Student: What surface of the target, a polyketide cyclase / dehydrase and lipid transport protein from Pseudomonadota, does this nanobody cover? Here are the sequences, each numbered sequentially along its chain.

Target: MFKWTHSEEINTEASAEQVWAMWEDAATWPCWDHELEWVELLGAFKTGTLGQMKPKKGPKVIFTLDKVIKDVCFSNYAKLPFTRMTFDHEYISSKKSGSSNNKIRHTVTMFGILSPLFGMIIGSKIRLHLRDAMIEMNRRALTENKTIP

Starting nanobody: QVQLQESGGGLVAAGGSLRLSCAASGNIFSISMVGWYRQAPGKERELVASIISNGRPEYADSVKGRFTISRDNAKNTVYLAMASLKPEDTAVYYCAAYALTIYKDDDDYIVVTAYWGQGTQVTVSS

Co-folded model of the target and the binder:
Amino acid sequence: MFKWTHSEEINTEASAEQVWAMWEDAATWPCWDHELEWVELLGAFKTGTLGQMKPKKGPKVIFTLDKVIKDVCFSNYAKLPFTRMTFDHEYISSKKSGSSNNKIRHTVTMFGILSPLFGMIIGSKIRLHLRDAMIEMNRRALTENKTIP
Amino acid sequence: QVQLQESGGGLVAAGGSLRLSCAASGNIFSISMVGWYRQAPGKERELVASIISNGRPEYADSVKGRFTISRDNAKNTVYLAMASLKPEDTAVYYCAAYALTIYKDDDDYIVVTAYWGQGTQVTVSS
Repeated sequence: MFKWTHSEEINTEASAEQVWAMWEDAATWPCWDHELEWVELLGAFKTGTLGQMKPKKGPKVIFTLDKVIKDVCFSNYAKLPFTRMTFDHEYISSKKSGSSNNKIRHTVTMFGILSPLFGMIIGSKIRLHLRDAMIEMNRRALTENKTIP
Repeated sequence: QVQLQESGGGLVAAGGSLRLSCAASGNIFSISMVGWYRQAPGKERELVASIISNGRPEYADSVKGRFTISRDNAKNTVYLAMASLKPEDTAVYYCAAYALTIYKDDDDYIVVTAYWGQGTQVTVSS
């Protein structure tokens, strides 16, 4: 079955609530994800809410929020021709014993018959930029800075 | 419009080899991906190999190491070389070409048009 996926994971000193504040404010995603021109959420940040985003290069994307669990995780998915694209976002709390090591994980998956094509067009940019976007999001979460530069 | 014609199917003994061809004609310059699909009796059609416009191939796990997809741009033809054939490879094999168009309108959007061949039968005897 044809599938394209890429995942990045970073350590964080930000709390789950600080990271959630970055995720739930979708209009400010371009502040830390510099591949985005704008994002608009068409309702509350909850499962089933529609949104749209415009990458700096490429057509507007309509997405739907899914699996929204406050301070833990959320997904959004989009339909591409013959391909479904999913962004999963997770906050992973550390174990209690002696070491605090919280992590943020973002995973992009494309599934469907055209996933090789969209892997070339979209996925190559994701491989180049996803980790840097996460690092910037984490930096802003610690300073609570949401201002678009 | 794009027209696709498959050839190269037939009957072959297990362990044998075949090479399928998919010749494209018409407005071929928009083709972004070509795939080989197969459909065994009573089963759903499945993608077995694809090649995108930059030449990168992809394979289903069931055929990795046995099948090779390639293209000849001078002949506008995509090939599927099948080696070490097994009875479970028996199917009608279809070629499909995908043309991607990006409309830069008020609400930029992507349209993908798929073109299909008529299929060629591959039968692998035990």

Tutor: It covers a largely hydrophobic patch: a helix from Pro116 to Ile121, Phe2 on a strand, and loops bearing Pro59, Lys60, Pro81, Phe82, Ile113 and Leu114. Nothing here is measured in a lab; structures and outcomes alike are computed.

Student: The binder's Tyr98, in CDR3, rests on target Ile113 and Leu114. Can the Tyr98Trp variant out-bind the starting design?

Tutor: No, the prediction is a tie, so Tyr98 stays. Tryptophan keeps those contacts and reaches target Phe82, but the larger ring brings no evident benefit.

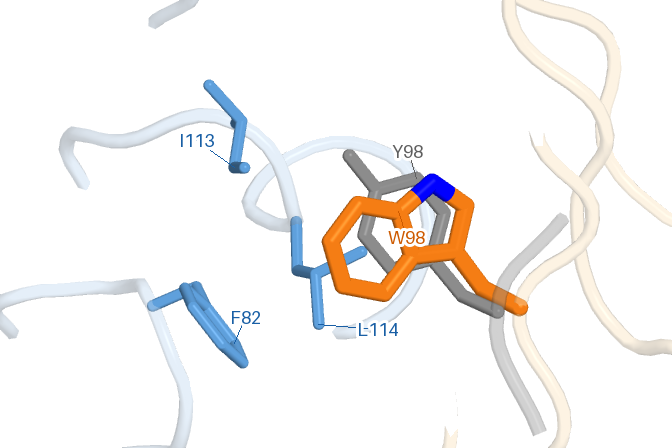
Tyr98Trp beside target Phe82, Ile113 and Leu114, with the old side chain gray, the new one orange and target residues blue. The close-ups each come from a single predicted structure, whose polar contacts are dashed; some don't hold up in repeat predictions, and the text doesn't count them.

Student: In CDR2, Glu58 lies against target Phe2 and Pro116, while CDR3's Lys104 and Asp106 have no steady partners. What would you anticipate from Glu58Ser, Lys104Glu and Asp106Gly together?

Tutor: A predicted improvement, making this the parent sequence. Ser58 keeps only Phe2, Glu104 grazes target Gly58, and Gly106 stays free. The binder's Ile102 and Asp108 pick up target Pro59 and Lys60 respectively, while its Asp107 loses a salt bridge to Lys60. Removing a charge from beside hydrophobic residues may help, but no substitution can be credited alone.

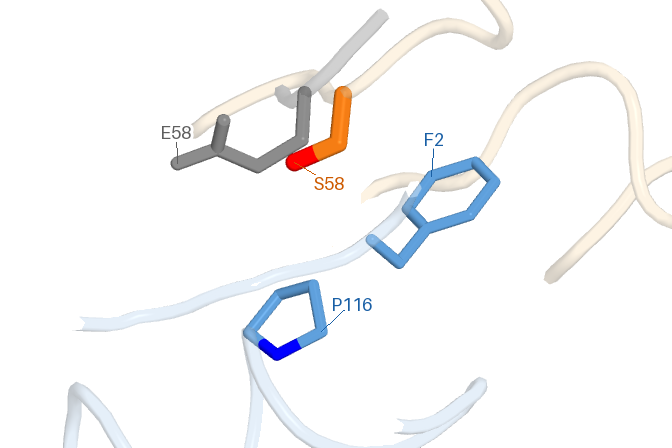
Glu58Ser beside target Phe2 and Pro116.

Student: CDR1's Ser32 touches target Leu117, CDR2's Ile52 sits on target Pro116, Leu117 and Met120, and Ser58 meets Phe2. Would you expect Ser32Gly, Ile52Arg and Ser58Gly to help engagement?

Tutor: No, they should hinder it severely, and no reliable complex is predicted. Arginine would put a charge on the hydrophobic helix, and glycines could loosen the loops, though their effects can't be separated.

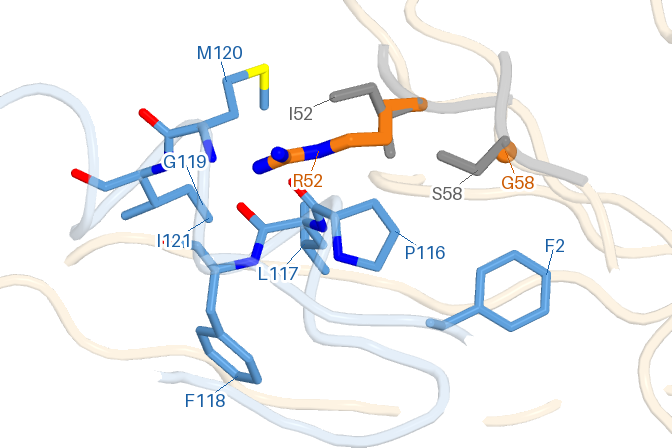
Ile52Arg and Ser58Gly, laid onto the earlier design's pose, near target Phe2 and residues Pro116 to Ile121.

Student: Ser53 in CDR2 only brushes target Met120. Is the Ser53Phe variant a weaker or stronger partner?

Tutor: Stronger, the prediction says, and it becomes the parent sequence. The ring settles on target Leu117 and Ile121, probably burying hydrophobic surface that serine couldn't reach. That apparently outweighs the binder's Asn54, Ile102 and Asp108 easing away from target Met120, Pro59 and Lys60 respectively.

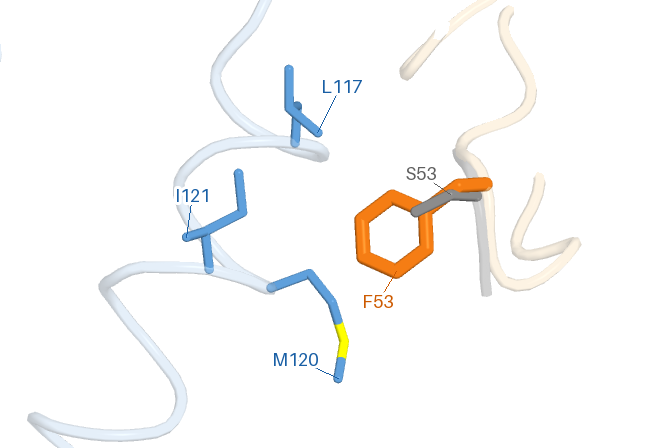
Ser53Phe beside target Leu117, Met120 and Ile121.

Student: CDR2's Tyr59 skims target Phe2, Tyr98 contacts Ile113 and Leu114, and CDR3's Val112 nestles against target Pro81, Phe82 and Leu114. Is binding impaired by Tyr59Ile, Tyr98Arg and Val112Trp?

Tutor: Yes, heavily impaired in the prediction, which finds no convincing arrangement. A charge at 98 and bulk at 112 could each disturb the hydrophobic packing, but neither is isolated here.

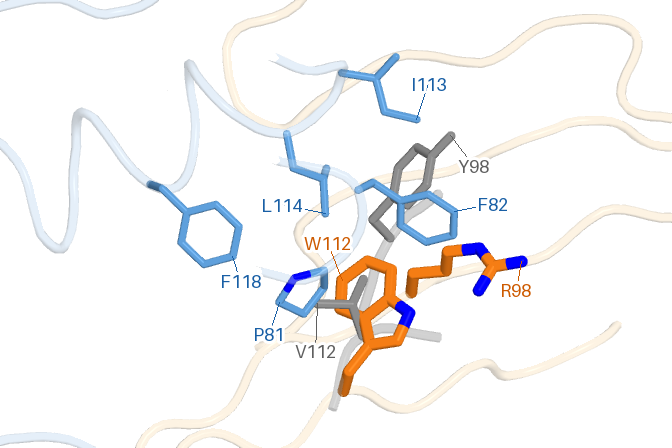
Val112Trp and Tyr98Arg near target Pro81, Phe82, Ile113, Leu114 and Phe118.

Student: Ile52 sits on the target's Pro116, Leu117 and Met120. Is the nanobody a worse binder than the parent sequence after Ile52Leu?

Tutor: Yes, it is predicted to bind worse. Leucine touches the same residues, so the contacts don't explain it. Perhaps isoleucine's branch close to the backbone fits the helix more snugly.

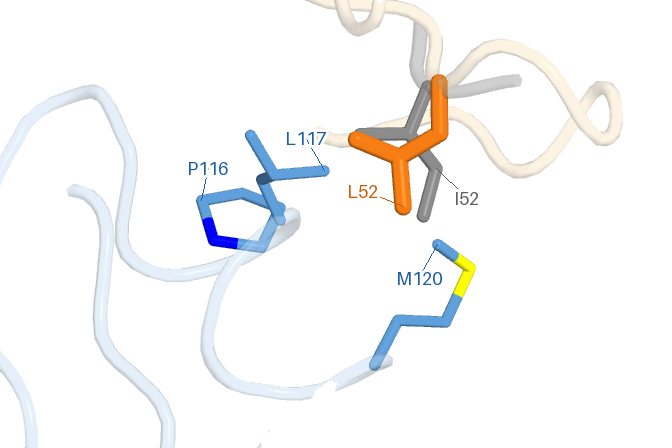
Ile52Leu beside target Pro116, Leu117 and Met120.

Student: CDR3's Asp108 leans on target Pro59. Can Asp108Ser out-bind the parent sequence?

Tutor: No, they tie computationally, and Asp108 stays. Serine still meets Pro59, suggesting that the negative charge is dispensable in this design.

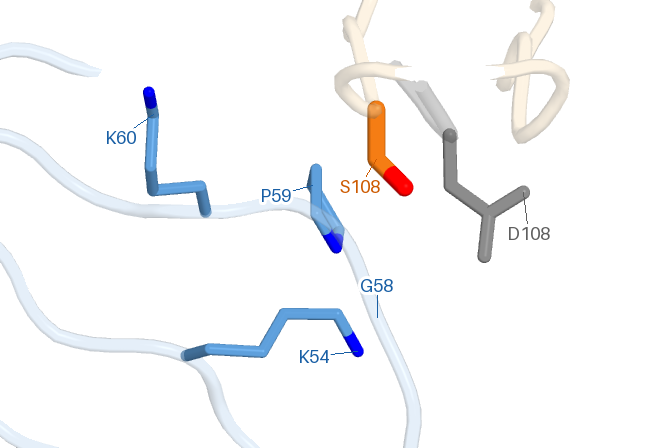
Asp108Ser near target Lys54, Gly58, Pro59 and Lys60.

Student: In CDR2, Ser50 grazes target Phe2 and Pro116, and Asn54 grazes Met120. If you tried Ser50Asp and Asn54Leu, with Asp108Tyr at the Pro59 contact, what would you anticipate?

Tutor: A steep predicted decline, with no trustworthy placement of the binder. Aspartate may be costly to bury beside Phe2 and Pro116, although the other substitutions could also be responsible.

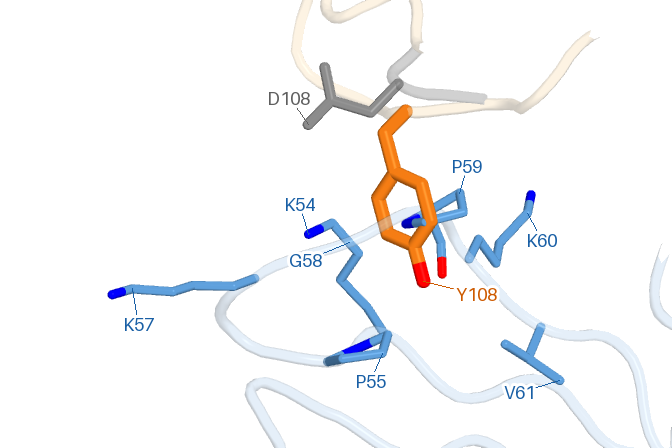
Asp108Tyr, laid onto the earlier design's pose, near target Lys54, Pro59 and Lys60.

Student: CDR2's Arg56 just reaches target Met120, Ile52 covers Pro116, Leu117 and Met120, and Asp108 meets Pro59. Would you expect Ile52Val, Arg56Tyr and Asp108Phe to help?

Tutor: No, they are expected to hinder engagement. Val52 loses Met120, which the binder's Tyr56 and Asn54 now contact, and Phe108 stays on Pro59. Valine may be too short, but the blame can't be assigned to it alone.

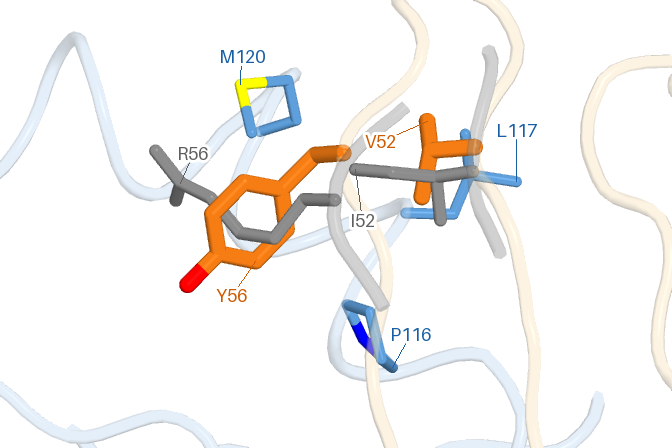
Ile52Val and Arg56Tyr beside target Pro116, Leu117 and Met120.

Student: Take Ile52 again, on that same stretch of target helix. Is the Ile52Pro variant a weaker or stronger partner?

Tutor: Much weaker, by prediction. Proline still contacts Pro116, Leu117 and Met120, so the loss isn't explained by missing partners. Its ring constrains the backbone and removes an amide hydrogen, which could distort CDR2. As with leucine, hydrophobicity alone seems insufficient.

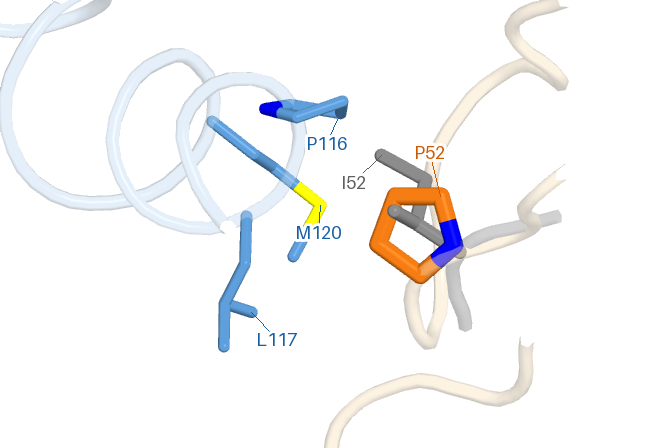
Ile52Pro against target Pro116, Leu117 and Met120.

Student: Ser32 touches target Leu117, CDR3's Ile110 rests on target Pro59, and Val112 meets Pro81, Phe82 and Leu114. Is binding impaired by Ser32Thr, Ile110Val and Val112Trp?

Tutor: Yes, predicted binding falls sharply. Thr32 and Trp112 keep the old partners, but Val110 scarcely reaches Pro59. The binder's Met33 and Tyr98 gain target Ile113 and Phe82 respectively. Tryptophan may force a shifted fit, though again it has company.

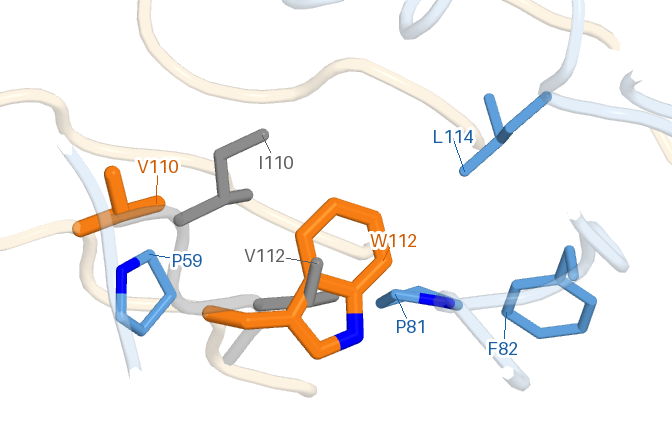
Val112Trp and Ile110Val near target Pro59, Pro81, Phe82 and Leu114, with the old binder laid onto the new pose.

Student: The binder's Ser58 touches target Phe2. Is it a worse binder after Ser58Tyr?

Tutor: Yes, worse in the prediction, even though tyrosine adds target Pro116 and the binder's Tyr98 gains Phe82. Glutamate also reached Pro116 before its replacement in an improved design, so larger side chains may crowd this spot.

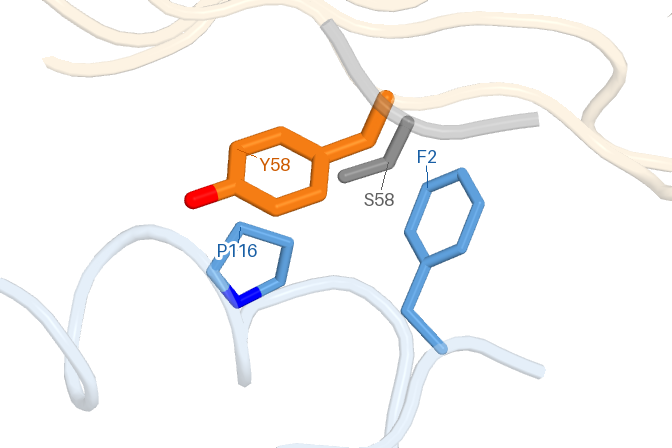
Ser58Tyr beside target Phe2 and Pro116.

Student: CDR3's Tyr109 makes only glancing contact with target Pro59. Can Tyr109Arg out-bind the parent sequence?

Tutor: Yes, it is predicted to, and it becomes the new parent sequence. Arginine itself hardly meets Pro59, but the binder's Ile102 now lies on that proline, Glu104 rests on target Gly58, and Asp108 hydrogen-bonds to the backbone of target Lys60. The benefit looks indirect, perhaps from arginine steadying this acidic loop.

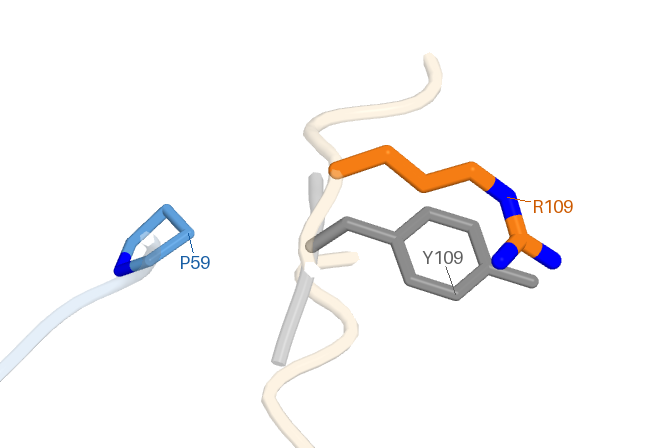
Tyr109Arg near target Pro59.

Student: Val112 sits among target Pro81, Phe82 and Leu114. If you tried Val112Tyr alone, what would you anticipate?

Tutor: A large decline in predicted binding. Tyrosine loses Leu114. New contacts don't compensate: the binder's Asn54 meets target Met120, Leu100 meets Leu117, and Asp108 forms a salt bridge with target Lys54. Both designs containing Val112Trp also fare badly, so this space probably suits a compact side chain.

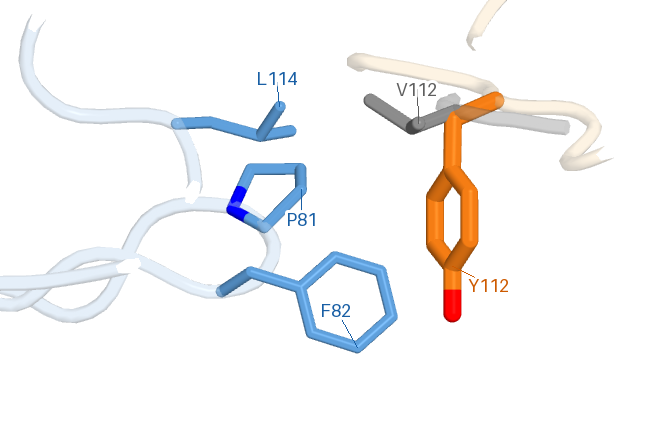
Val112Tyr beside target Pro81, Phe82 and Leu114.

Student: Ile110 now contacts target Pro59, Pro81 and Phe118. Would you expect Ile110Leu to help engagement?

Tutor: No, it should hinder it, according to the prediction. Leucine keeps those partners, but the binder's Leu100, Ile102 and Glu104 lose target Phe118, Pro59 and Gly58 respectively. Its Tyr98 gains Phe82, and Asp107 and Asp108 form salt bridges to target Lys60 and Lys54. The altered branching seems to trade away packing that these gains can't replace.

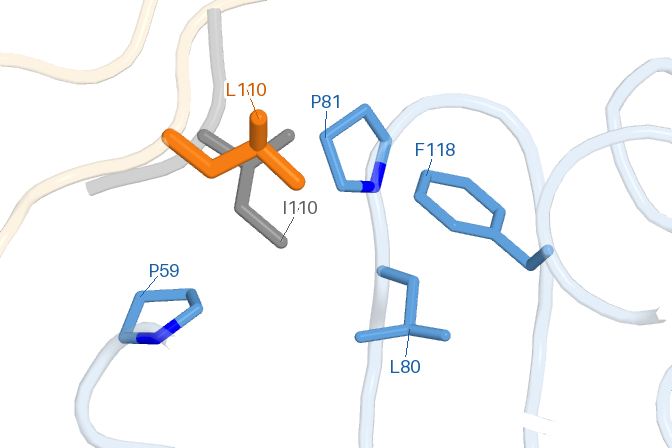
Ile110Leu near target Pro59, Leu80, Pro81 and Phe118.

Student: Which design is best overall?

Tutor: The one carrying Ser53Phe, Glu58Ser, Lys104Glu, Asp106Gly and Tyr109Arg. It is predicted to bind far better than the starting design, with a confidently modelled interface.

Final nanobody: QVQLQESGGGLVAAGGSLRLSCAASGNIFSISMVGWYRQAPGKERELVASIIFNGRPSYADSVKGRFTISRDNAKNTVYLAMASLKPEDTAVYYCAAYALTIYEDGDDRIVVTAYWGQGTQVTVSS

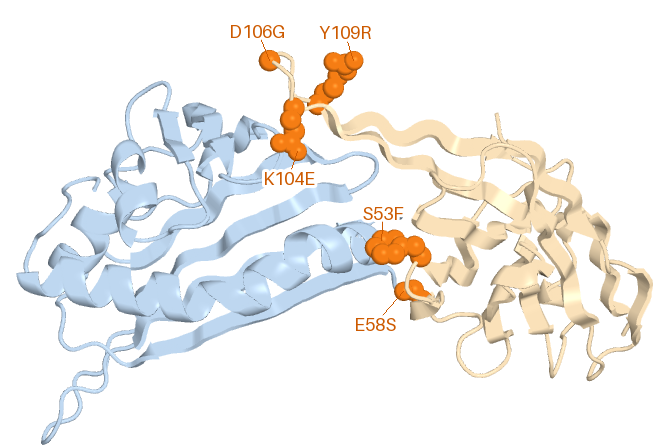
The final complex, with the target pale blue, the binder pale orange and side chains that differ from the start as orange spheres.

Student: So what does this target want from a binder?

Tutor: The predictions favor closely fitted hydrophobic side chains. Against the target helix, that means isoleucine at binder position 52 and phenylalanine at 53. Against the target loops, it means isoleucine at 110, compact valine at 112, and tyrosine or tryptophan at 98. Binder Met33, Leu47 and Leu100 complete the patch, though none is varied here.

At the edges, they favor serine over tyrosine at 58 and arginine over tyrosine at 109, with CDR3 lying along target Gly58 to Lys60; position 108 accepts aspartate or serine. Avoid aromatic bulk at 112, proline at 52, and leucine in place of either key isoleucine. Charges facing the hydrophobic patch also look risky, though they are introduced only in combinations. Extra contacts and salt bridges don't assure better predicted binding when the central fit suffers.